# Side-chain changes in a nanobody against At4g08455

The target was the BTB/POZ domain-containing protein At4g08455 from Arabidopsis thaliana.

Target sequence: MRCISCREEYLPRNAGTCKECYVEAGETEEELKREIDDLKAKVAFLRLSSSLDHGTSSTSRSFTDVVLIASEDNAGSPPIPAHKSVLVSRSPVFKAMLENEMEESLSGTIKISDVSYDALRTFVYYLYTAEACLDEQMACDLLVMSEKYQVKHLKSYCERFLVTKLSPDNSLMTYAFAHQHNAKHVLDAALSQIVENMDKLTKREEYMELVEKDPRLIVEIYEAYLSKQVNTAAGGTSTSKTS

Starting nanobody, numbered sequentially along the chain: EVQLVESGGGLVQPGGSLRLSCAASGFTFSKYAMYWVRQAPGKGLEWVSEISSSGSYTKYPDSVKGRFTISRDNAKNTLYLQMNSLRPEDTAVYYCAAGSYKIRSWPTSEYFDYRGQGTLVTVSS

Predicted structure:
Amino acid sequence: MRCISCREEYLPRNAGTCKECYVEAGETEEELKREIDDLKAKVAFLRLSSSLDHGTSSTSRSFTDVVLIASEDNAGSPPIPAHKSVLVSRSPVFKAMLENEMEESLSGTIKISDVSYDALRTFVYYLYTAEACLDEQMACDLLVMSEKYQVKHLKSYCERFLVTKLSPDNSLMTYAFAHQHNAKHVLDAALSQIVENMDKLTKREEYMELVEKDPRLIVEIYEAYLSKQVNTAAGGTSTSKTS
Amino acid sequence: EVQLVESGGGLVQPGGSLRLSCAASGFTFSKYAMYWVRQAPGKGLEWVSEISSSGSYTKYPDSVKGRFTISRDNAKNTLYLQMNSLRPEDTAVYYCAAGSYKIRSWPTSEYFDYRGQGTLVTVSS
């Protein structure tokens, strides 16, 4: 019997992996666990969470130099104090806005329309910590914001979350959302799931709604379906698209 | 920078007509479903009309169905609302909005990706 890892022959009683490759995999796993722990400690050291603790009098010296304000129509939304240096380091859009003496740089106020206070607060928190508490709505809101402000790390994070929530029930609408917002990873995952379930999905109410609302997306789905059918006999290929 | 600029509001008598326009820039207009929403004094936002990205699908609530007609010109990046047989209860600030597709398993959001500053329509004798 041959080891599936190193292809060395071993006794038939050992399932697919020789003892030496099994031990080596275990040693590699322990090495990776130690590296993960070390990286976690480095992240904890580098995390700027203490810079966000503005709620006590002892934290009034946070040295914030800019405020972000959610939506002109949300009267009474509290301003979110922040540091220009953090915004600039995380977003090319904030870098351009704040370094080129635009109105926002001079006034120290950044107004962001059509976003809830909670979404904006979560977005700013992510710029400091690389963490966000997501549900499906928040992931969509932050994905839109991450595209607008070119925060690629957050966009990828939101996309991975949305992919984990993908199901046949939401795949058509997830495809439409991802297409609209240039969310390539979510787009590809949703498209793949649609193509694999084509016969079931074409009978759903959501399909008929999409045909009525945006038939161009339906054409793209069918083109992908036809392309996959041609490629299935050749052993399947990645359909990653580039613009 | 994304901009949605509404125009065409004003004072009109009951039974009259107005045509609202919304000029869009800074995003791919033809990829977005477009909406008209309104806010009457002291009230919340009310959905008034929806049009698909291609213009082939429109939808209205019963309160305006048959009286209002949404249309779009994707070549000019412009959204329109023709309002006929206007009533005093149609008095509101009207907003043009661009929205995301609703994802079935996610909560319905009343926030749009983009919304204009609004135009006031007053229906009064």
């Amino acid at each position: 019997m041959r080891c599936i890892s190193c292809r060395e022959e071993y006794l038939p009683r050992n399932a697919g992996t020789c003892k030496e490759c099994y031990v080596e995999a275990g040693e590699t796993e322990e090495e990776l666990k130690r590296e993960i722990d070390d990286l976690k400690a480095k992240v904890a050291f580098l995390r700027l969470s203490s810079s966000l603790d503005h709620g006590t009098s002892s934290t009034s010296r946070s040295f914030t130099d800019v405020v972000l304000i959610a939506s002109e129509d949300n009267a009474g939304s509290p301003p979110i104090p922040a540091h220009k240096s953090v915004l600039v380091s995380r977003s090319p859009v904030f870098k351009a806005m704040l370094e080129n003496e635009m109105e926002e740089s001079l006034s120290g106020t950044i107004k962001i329309s059509d976003v809830s206070y909670d979404a904006l607060r979560t977005f700013v928190y992510y710029l400091y910590t690389a963490e966000a508490c997501l549900d499906e709505q928040m992931a969509c809101d932050l994905l839109v914001m991450s595209e607008k402000y070119q925060v690629k790390h957050l966009k990828s994070y939101c996309e991975r979350f949305l992919v984990t929530k993908l199901s046949p029930d939401n795949s058509l609408m997830t495809y439409a959302f991802a297409h609209q917002h240039n969310a390539k990873h979510v787009l590809d995952a949703a498209l793949s799931q649609i193509v694999e379930n084509m016969d079931k999905l074409t009978k759903r109410e959501e399909y008929m709604e999409l045909v009525e609302k945006d038939p161009r997306l339906i054409v793209e789905i069918y083109e992908a379906y036809l392309s996959k059918q041609v490629n299935t006999a050749a052993g399947g290929t990645s359909t990653s698209k580039t613009s | 920078e994304v901009q949605l600029v509404e125009s065409g509001g004003g004072l009109v008598q009951p039974g009259g007509s107005l045509r609202l326009s919304c000029a869009a820039s800074g995003f791919t207009f033809s990829k977005y479903a477009m909406y008209w929403v309104r806010q009457a004094p002291g009230k919340g936002l009310e959905w008034v009309s929806e049009i698909s990205s291609s213009g082939s699908y429109t939808k209205y609530p019963d309160s305006v169905k048959g009286r209002f007609t949404i249309s779009r010109d994707n070549a000019k990046n412009t959204l329109y609302l023709q309002m006929n047989s206007l009533r005093p209860e149609d008095t509101a600030v009207y907003y043009c909005a661009a929205g995301s597709y609703k994802i079935r398993s996610w909560p319905t959001s009343e926030y749009f990706d983009y919304r204009g500053q609004g135009t006031l329509v007053t229906v009064s004798s």

All structures and binding outcomes here are computer predictions, not measurements.

## Threonine 108 to serine

Changing the binder's threonine 108 to serine, in CDR3, was predicted to impair binding. Neither the starting design nor this mutant could be placed reliably on the target, so no contact explained the cost of losing a methyl group. The starting design remained the reference, the best design so far.

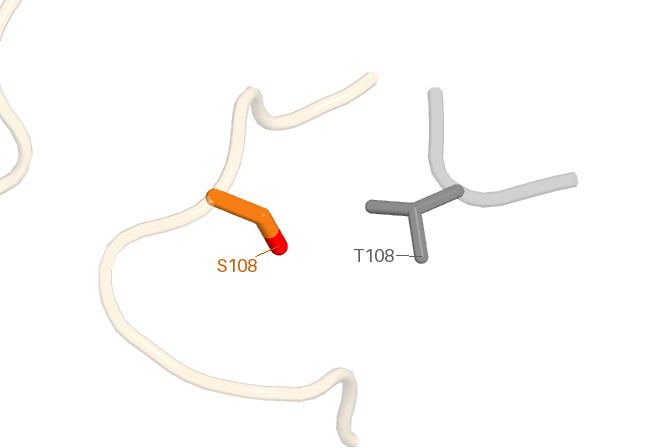
Threonine 108 to serine, with the old binder overlaid on the new pose, the old side chain gray and the new one orange, and no target residues (blue wherever they appear) in view. In every panel, a dashed line is a polar contact in that particular model; a bond that most other predictions lack is treated as absent in the text.

## Serine 105 to glycine and tryptophan 106 to phenylalanine

A mutant that changed CDR3 serine 105 to glycine and tryptophan 106 to phenylalanine ranked worse than the reference. Glycine loosens a backbone and phenylalanine offers a smaller aromatic surface, but with the binding mode still uncertain, neither could be blamed. Both changes were dropped.

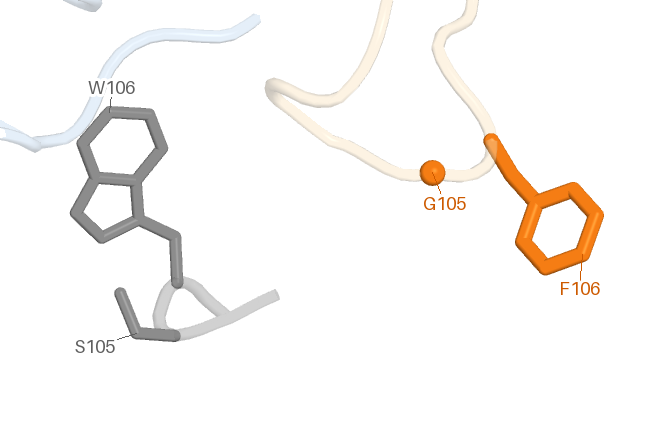
Serine 105 to glycine and tryptophan 106 to phenylalanine, with the old binder overlaid on the new pose.

## Glycine 26 to arginine, serine 53 to glutamine, proline 107 to glycine and glutamate 110 to glutamine

Together, glycine 26 to arginine in CDR1, serine 53 to glutamine in CDR2, and proline 107 to glycine and glutamate 110 to glutamine in CDR3 were predicted to improve binding greatly. This mutant became the reference.

A credible complex now emerged. The binder's Gln53 rested against target Asp214, while its Gln110 hydrogen-bonded to target Glu72 and lay against Asp114 and Val115. A neutral amide plausibly suited those acidic neighbours better than glutamate had. Binder Gly107 only grazed target Gln137 and Cys140, and Arg26 found no lasting partner. Since the changes arrived together, none could take the credit alone.

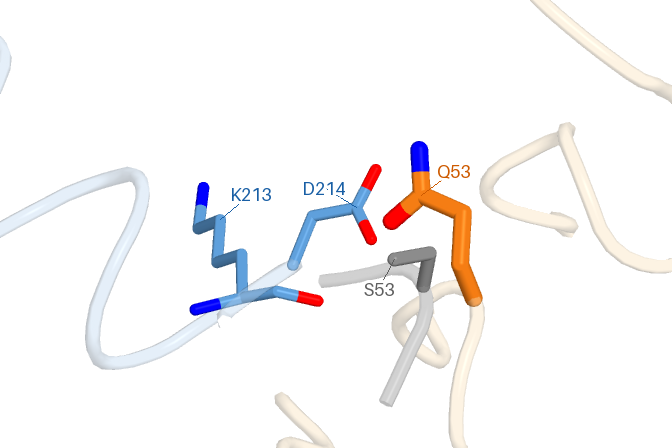
Serine 53 to glutamine, beside target Lys213 and Asp214.

## Isoleucine 103 to proline and serine 105 to proline

Changing both isoleucine 103 and serine 105 to proline in CDR3 was predicted to be deleterious, and the reference was kept.

Binder Ile103 had leaned on target Asn170, Thr174 and Phe177. In the mutant the nanobody shifted: Pro103 met target Ala176, and Pro105, replacing an unengaged serine, covered Cys140, Met173, Thr174 and Phe177. Binder Ser52 and Ser56 gained hydrogen bonds to target Glu212, but binder Lys31 lost its bonds to His179 and Gln180. Two nearby prolines may have reshaped the loop at the expense of CDR1's hold.

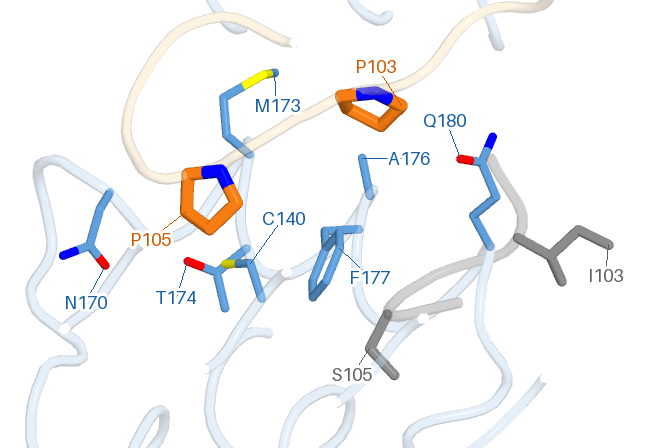
Isoleucine 103 and serine 105 to proline, overlaid in the new pose near target Cys140, Thr174, Ala176 and Phe177.

## Lysine 102 to arginine and serine 109 to lysine

The CDR3 changes lysine 102 to arginine and serine 109 to lysine were predicted to be neutral as a pair and were not kept.

Binder Lys102 had only brushed target Met173, whereas Arg102 lay against Cys140 and formed a salt bridge with Asp141. However, binder Ser109 had hydrogen-bonded to that same aspartate, and Lys109 made no persistent contact. The nanobody also moved, its Tyr111 gaining a hydrogen bond to target Gln137 and its Ile103 leaving Phe177. Gains and losses may have cancelled.

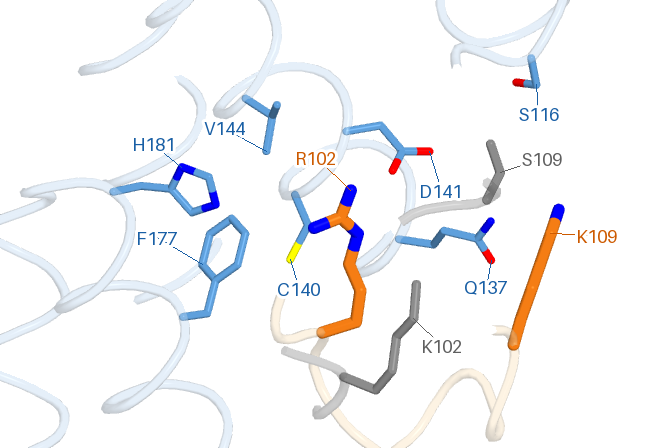
Lysine 102 to arginine and serine 109 to lysine, with target Gln137, Cys140, Asp141 and Phe177.

## Glycine 99 to threonine and tryptophan 106 to glutamate

With glycine 99 changed to threonine and tryptophan 106 to glutamate, both in CDR3, the nanobody ranked far worse, so the reference stood.

Binder Gly99 had made a backbone hydrogen bond to target Gln180, and Trp106 had covered target Glu136, Cys140 and Leu162. The mutant had no dependable placement. A branched residue might have crowded position 99, or the new glutamate might have been repelled by target Glu136.

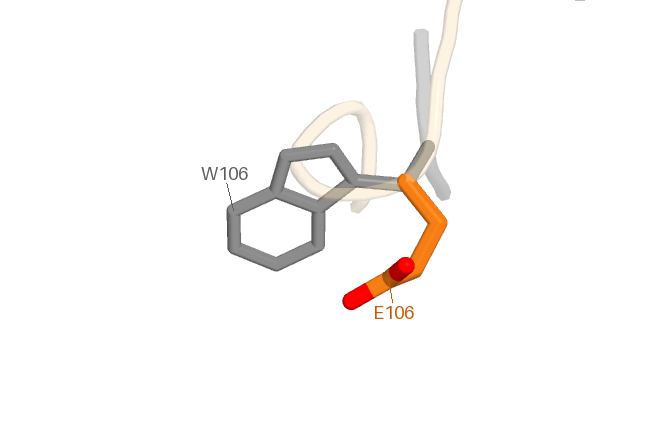
Tryptophan 106 to glutamate, with the old binder superimposed on the new pose.

## Isoleucine 103 to proline and arginine 104 to phenylalanine

Pairing isoleucine 103 to proline with arginine 104 to phenylalanine was predicted to be slightly advantageous, and this CDR3 mutant became the reference.

Binder Pro103 kept isoleucine's contacts with target Thr174 and Phe177 and exchanged Asn170 for Cys140. Where binder Arg104 had touched only Asn170, Phe104 also reached target Glu136, Cys140, Leu162 and Lys165. An aromatic ring probably suited this partly nonpolar patch. Pro103 had now appeared in both a worse and a better mutant, suggesting that its neighbours mattered.

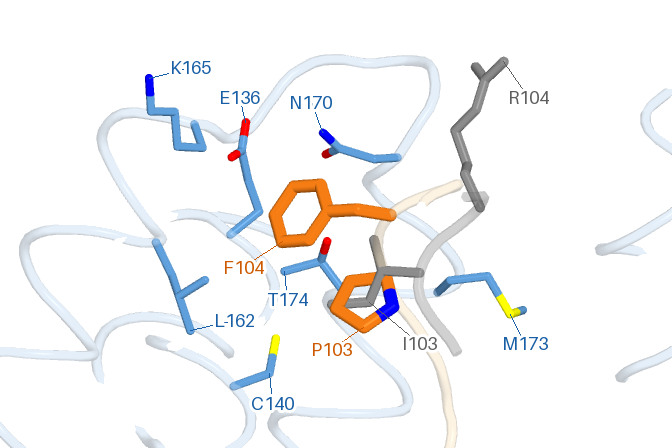
Isoleucine 103 to proline and arginine 104 to phenylalanine, among target Cys140, Leu162, Asn170 and Thr174.

## Serine 54 to aspartate

On its own, serine 54 to aspartate in CDR2 was predicted to be highly damaging and was discarded.

Binder Ser54 had no stable partner, and Asp54 merely skimmed target Arg216, without a salt bridge. Elsewhere, binder Lys31 lost its backbone hydrogen bond to target Gln180, and binder Ser52 parted from Lys213. Those losses may have contributed, but the contacts at position 54 did not explain so large a drop.

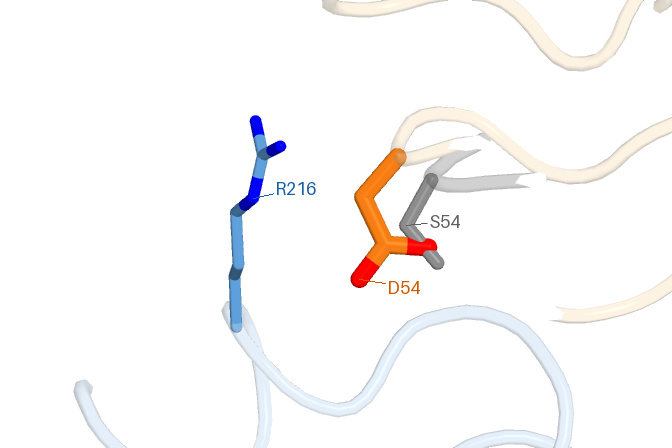
Serine 54 to aspartate, near target Arg216.

## Tyrosine 32 to leucine and proline 103 to arginine

Combining tyrosine 32 to leucine in CDR1 with proline 103 to arginine in CDR3 was predicted to impair binding severely. Neither change was carried forward.

Binder Tyr32 had rested on target Gln180 and hydrogen-bonded to His181, a bond that a leucine side chain cannot make. Arginine put a long, charged group where compact Pro103 had fitted against target Cys140, Thr174 and Phe177. Either change could have been why no reliable complex was predicted.

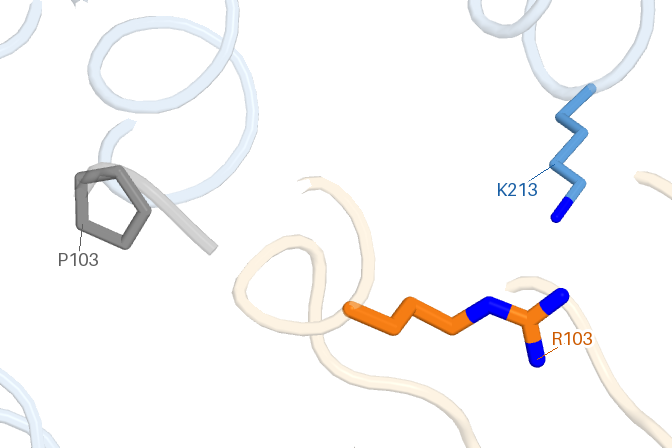
Proline 103 to arginine, overlaid in the new pose with target Lys213.

## Phenylalanine 27 to tyrosine and tryptophan 106 to lysine

Changing phenylalanine 27 to tyrosine in CDR1 and tryptophan 106 to lysine in CDR3 left the ranking about level, and the reference stayed.

Binder position 27 had no consistent target contact with either ring. Trp106 by now touched only target Gln137, its former patch being occupied by binder Phe104, which may explain why an unengaged lysine was tolerated. Other contacts were traded: binder Gln53 gained a backbone hydrogen bond with target Lys213, while binder Glu50 lost its salt bridge there.

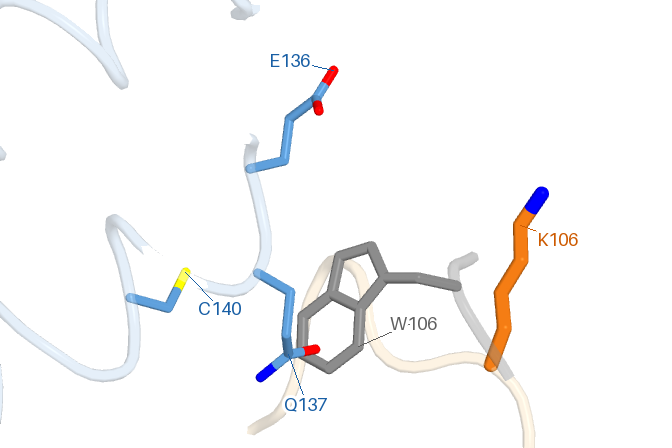
Tryptophan 106 to lysine, with target Glu136, Gln137 and Cys140.

## Lysine 102 to arginine, serine 105 to proline and tryptophan 106 to serine

A CDR3 mutant combining lysine 102 to arginine, serine 105 to proline and tryptophan 106 to serine was predicted to be beneficial and became the reference.

Binder Arg102 replaced lysine's glancing contact with a salt bridge to target Asp141 and packing against Cys140 and Phe177. Its flat, charged guanidinium group suits such a mixed surface. Binder Pro105 and Ser106 only grazed target Gln137. Arginine offered the most visible explanation, but it had also appeared in a neutral mutant, so the surrounding loop may have contributed.

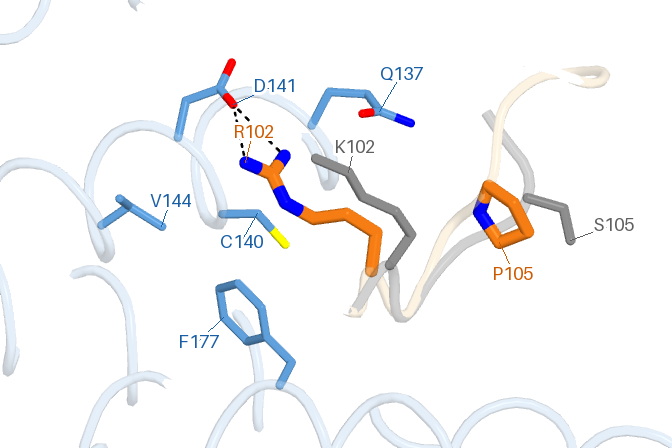
Lysine 102 to arginine and serine 105 to proline, with target Gln137, Cys140, Asp141 and Phe177.

## Arginine 26 to glycine, serine 54 to aspartate and serine 109 to lysine

With one change in each CDR, arginine 26 to glycine, serine 54 to aspartate and serine 109 to lysine were predicted to be tolerated without gain. The reference was retained.

None of the replaced residues had a steady partner, and of the new ones only Asp54 brushed the target, at Pro215 and Arg216. Contacts appeared elsewhere, including binder Val2 with target Lys148 and binder Asp113 with target His181. Aspartate 54 had been very costly alone, so its effect apparently depended on the rest of the sequence.

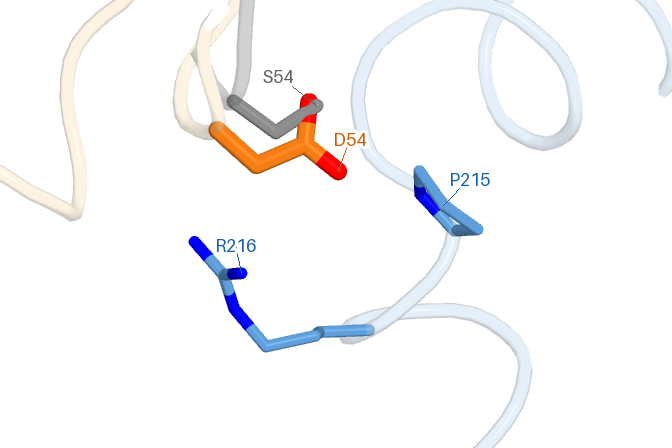
Serine 54 to aspartate, beside target Pro215 and Arg216.

## Tyrosine 101 to histidine, phenylalanine 104 to asparagine and aspartate 113 to tryptophan

The CDR3 changes tyrosine 101 to histidine, phenylalanine 104 to asparagine and aspartate 113 to tryptophan were predicted to be strongly deleterious and were rejected.

Binder Tyr101 had nestled among target Met173, Ala176, Phe177, Leu210 and Leu217, hydrogen-bonding to Asp214 and, through its backbone, to Gln180. Binder Phe104 had covered the Leu162 patch, and Asp113 had touched target Val144 and hydrogen-bonded to His181. The mutant could not be placed with confidence, perhaps because so much nonpolar packing was disturbed at once.

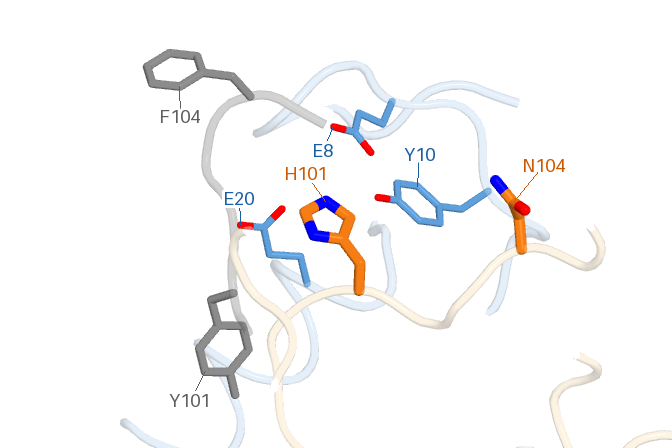
Tyrosine 101 to histidine and phenylalanine 104 to asparagine, overlaid in the new pose with target Glu8, Tyr10 and Glu20.

## Tyrosine 101 to isoleucine and phenylalanine 104 to histidine

Changing CDR3 tyrosine 101 to isoleucine and phenylalanine 104 to histidine gave a mutant that ranked far worse, leaving the reference in place.

Binder Ile101 kept target Met173, Ala176 and the backbone bond to Gln180, but lost Phe177, Leu210, Asp214 and Leu217. Binder His104 engaged only target Glu136, with which it hydrogen-bonded. Binder Ser30 gained bonds to target Arg216, but Lys31 and Gln53 lost theirs to target Gln180 and Asp214. Isoleucine probably lacked tyrosine's reach, and histidine may have been too polar, though the effects were not separated.

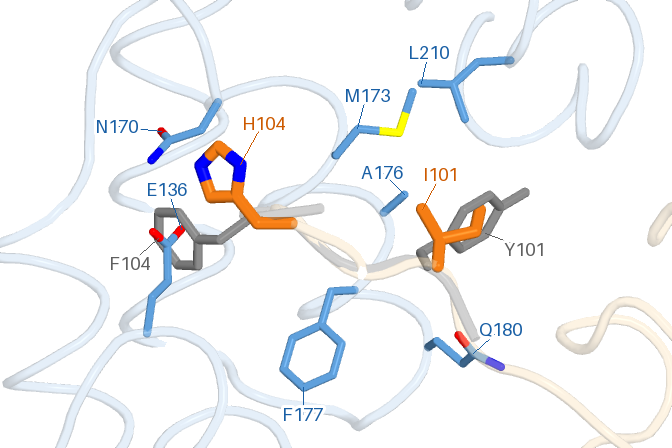
Tyrosine 101 to isoleucine and phenylalanine 104 to histidine, with target Glu136, Met173, Phe177 and Gln180.

## What the predictions favored

The best design ranked far above the start and carried Arg26, Gln53, Arg102, Pro103, Phe104, Pro105, Ser106, Gly107 and Gln110.

Final nanobody: EVQLVESGGGLVQPGGSLRLSCAASRFTFSKYAMYWVRQAPGKGLEWVSEISQSGSYTKYPDSVKGRFTISRDNAKNTLYLQMNSLRPEDTAVYYCAAGSYRPFPSGTSQYFDYRGQGTLVTVSS

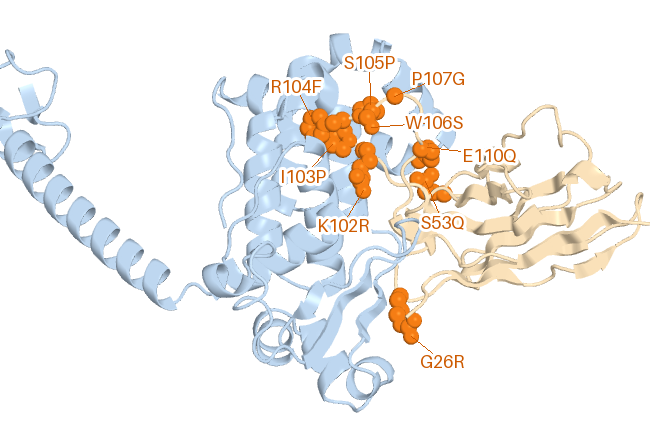
The final complex, with the target pale blue, the binder pale orange and side chains that differ from the start as orange spheres.

The predictions favored a CDR3 that covered nonpolar patches on the target's helices. That meant tyrosine at 101 to reach target Phe177, Leu210 and Asp214, arginine at 102 to pair with Asp141, compact proline at 103 against Thr174, and phenylalanine at 104 beside Cys140 and Leu162.

Polar contacts framed this core. Binder Lys31, Tyr32, Gly99 and Asp113 hydrogen-bonded to the target stretch from His179 to Asn182, while binder Glu50 paired with Lys213 and Gln53 bonded to Asp214. Binder positions 26, 27 and, once Phe104 was present, 106 appeared more forgiving.

The predictions argued against smaller or more polar replacements at 101 and 104 together, and against the combinations that removed Gly99 or Tyr32. Aspartate at 54 was risky despite the nearby target Arg216, and mutants that lost binder Lys31's backbone bond to target Gln180 consistently ranked worse.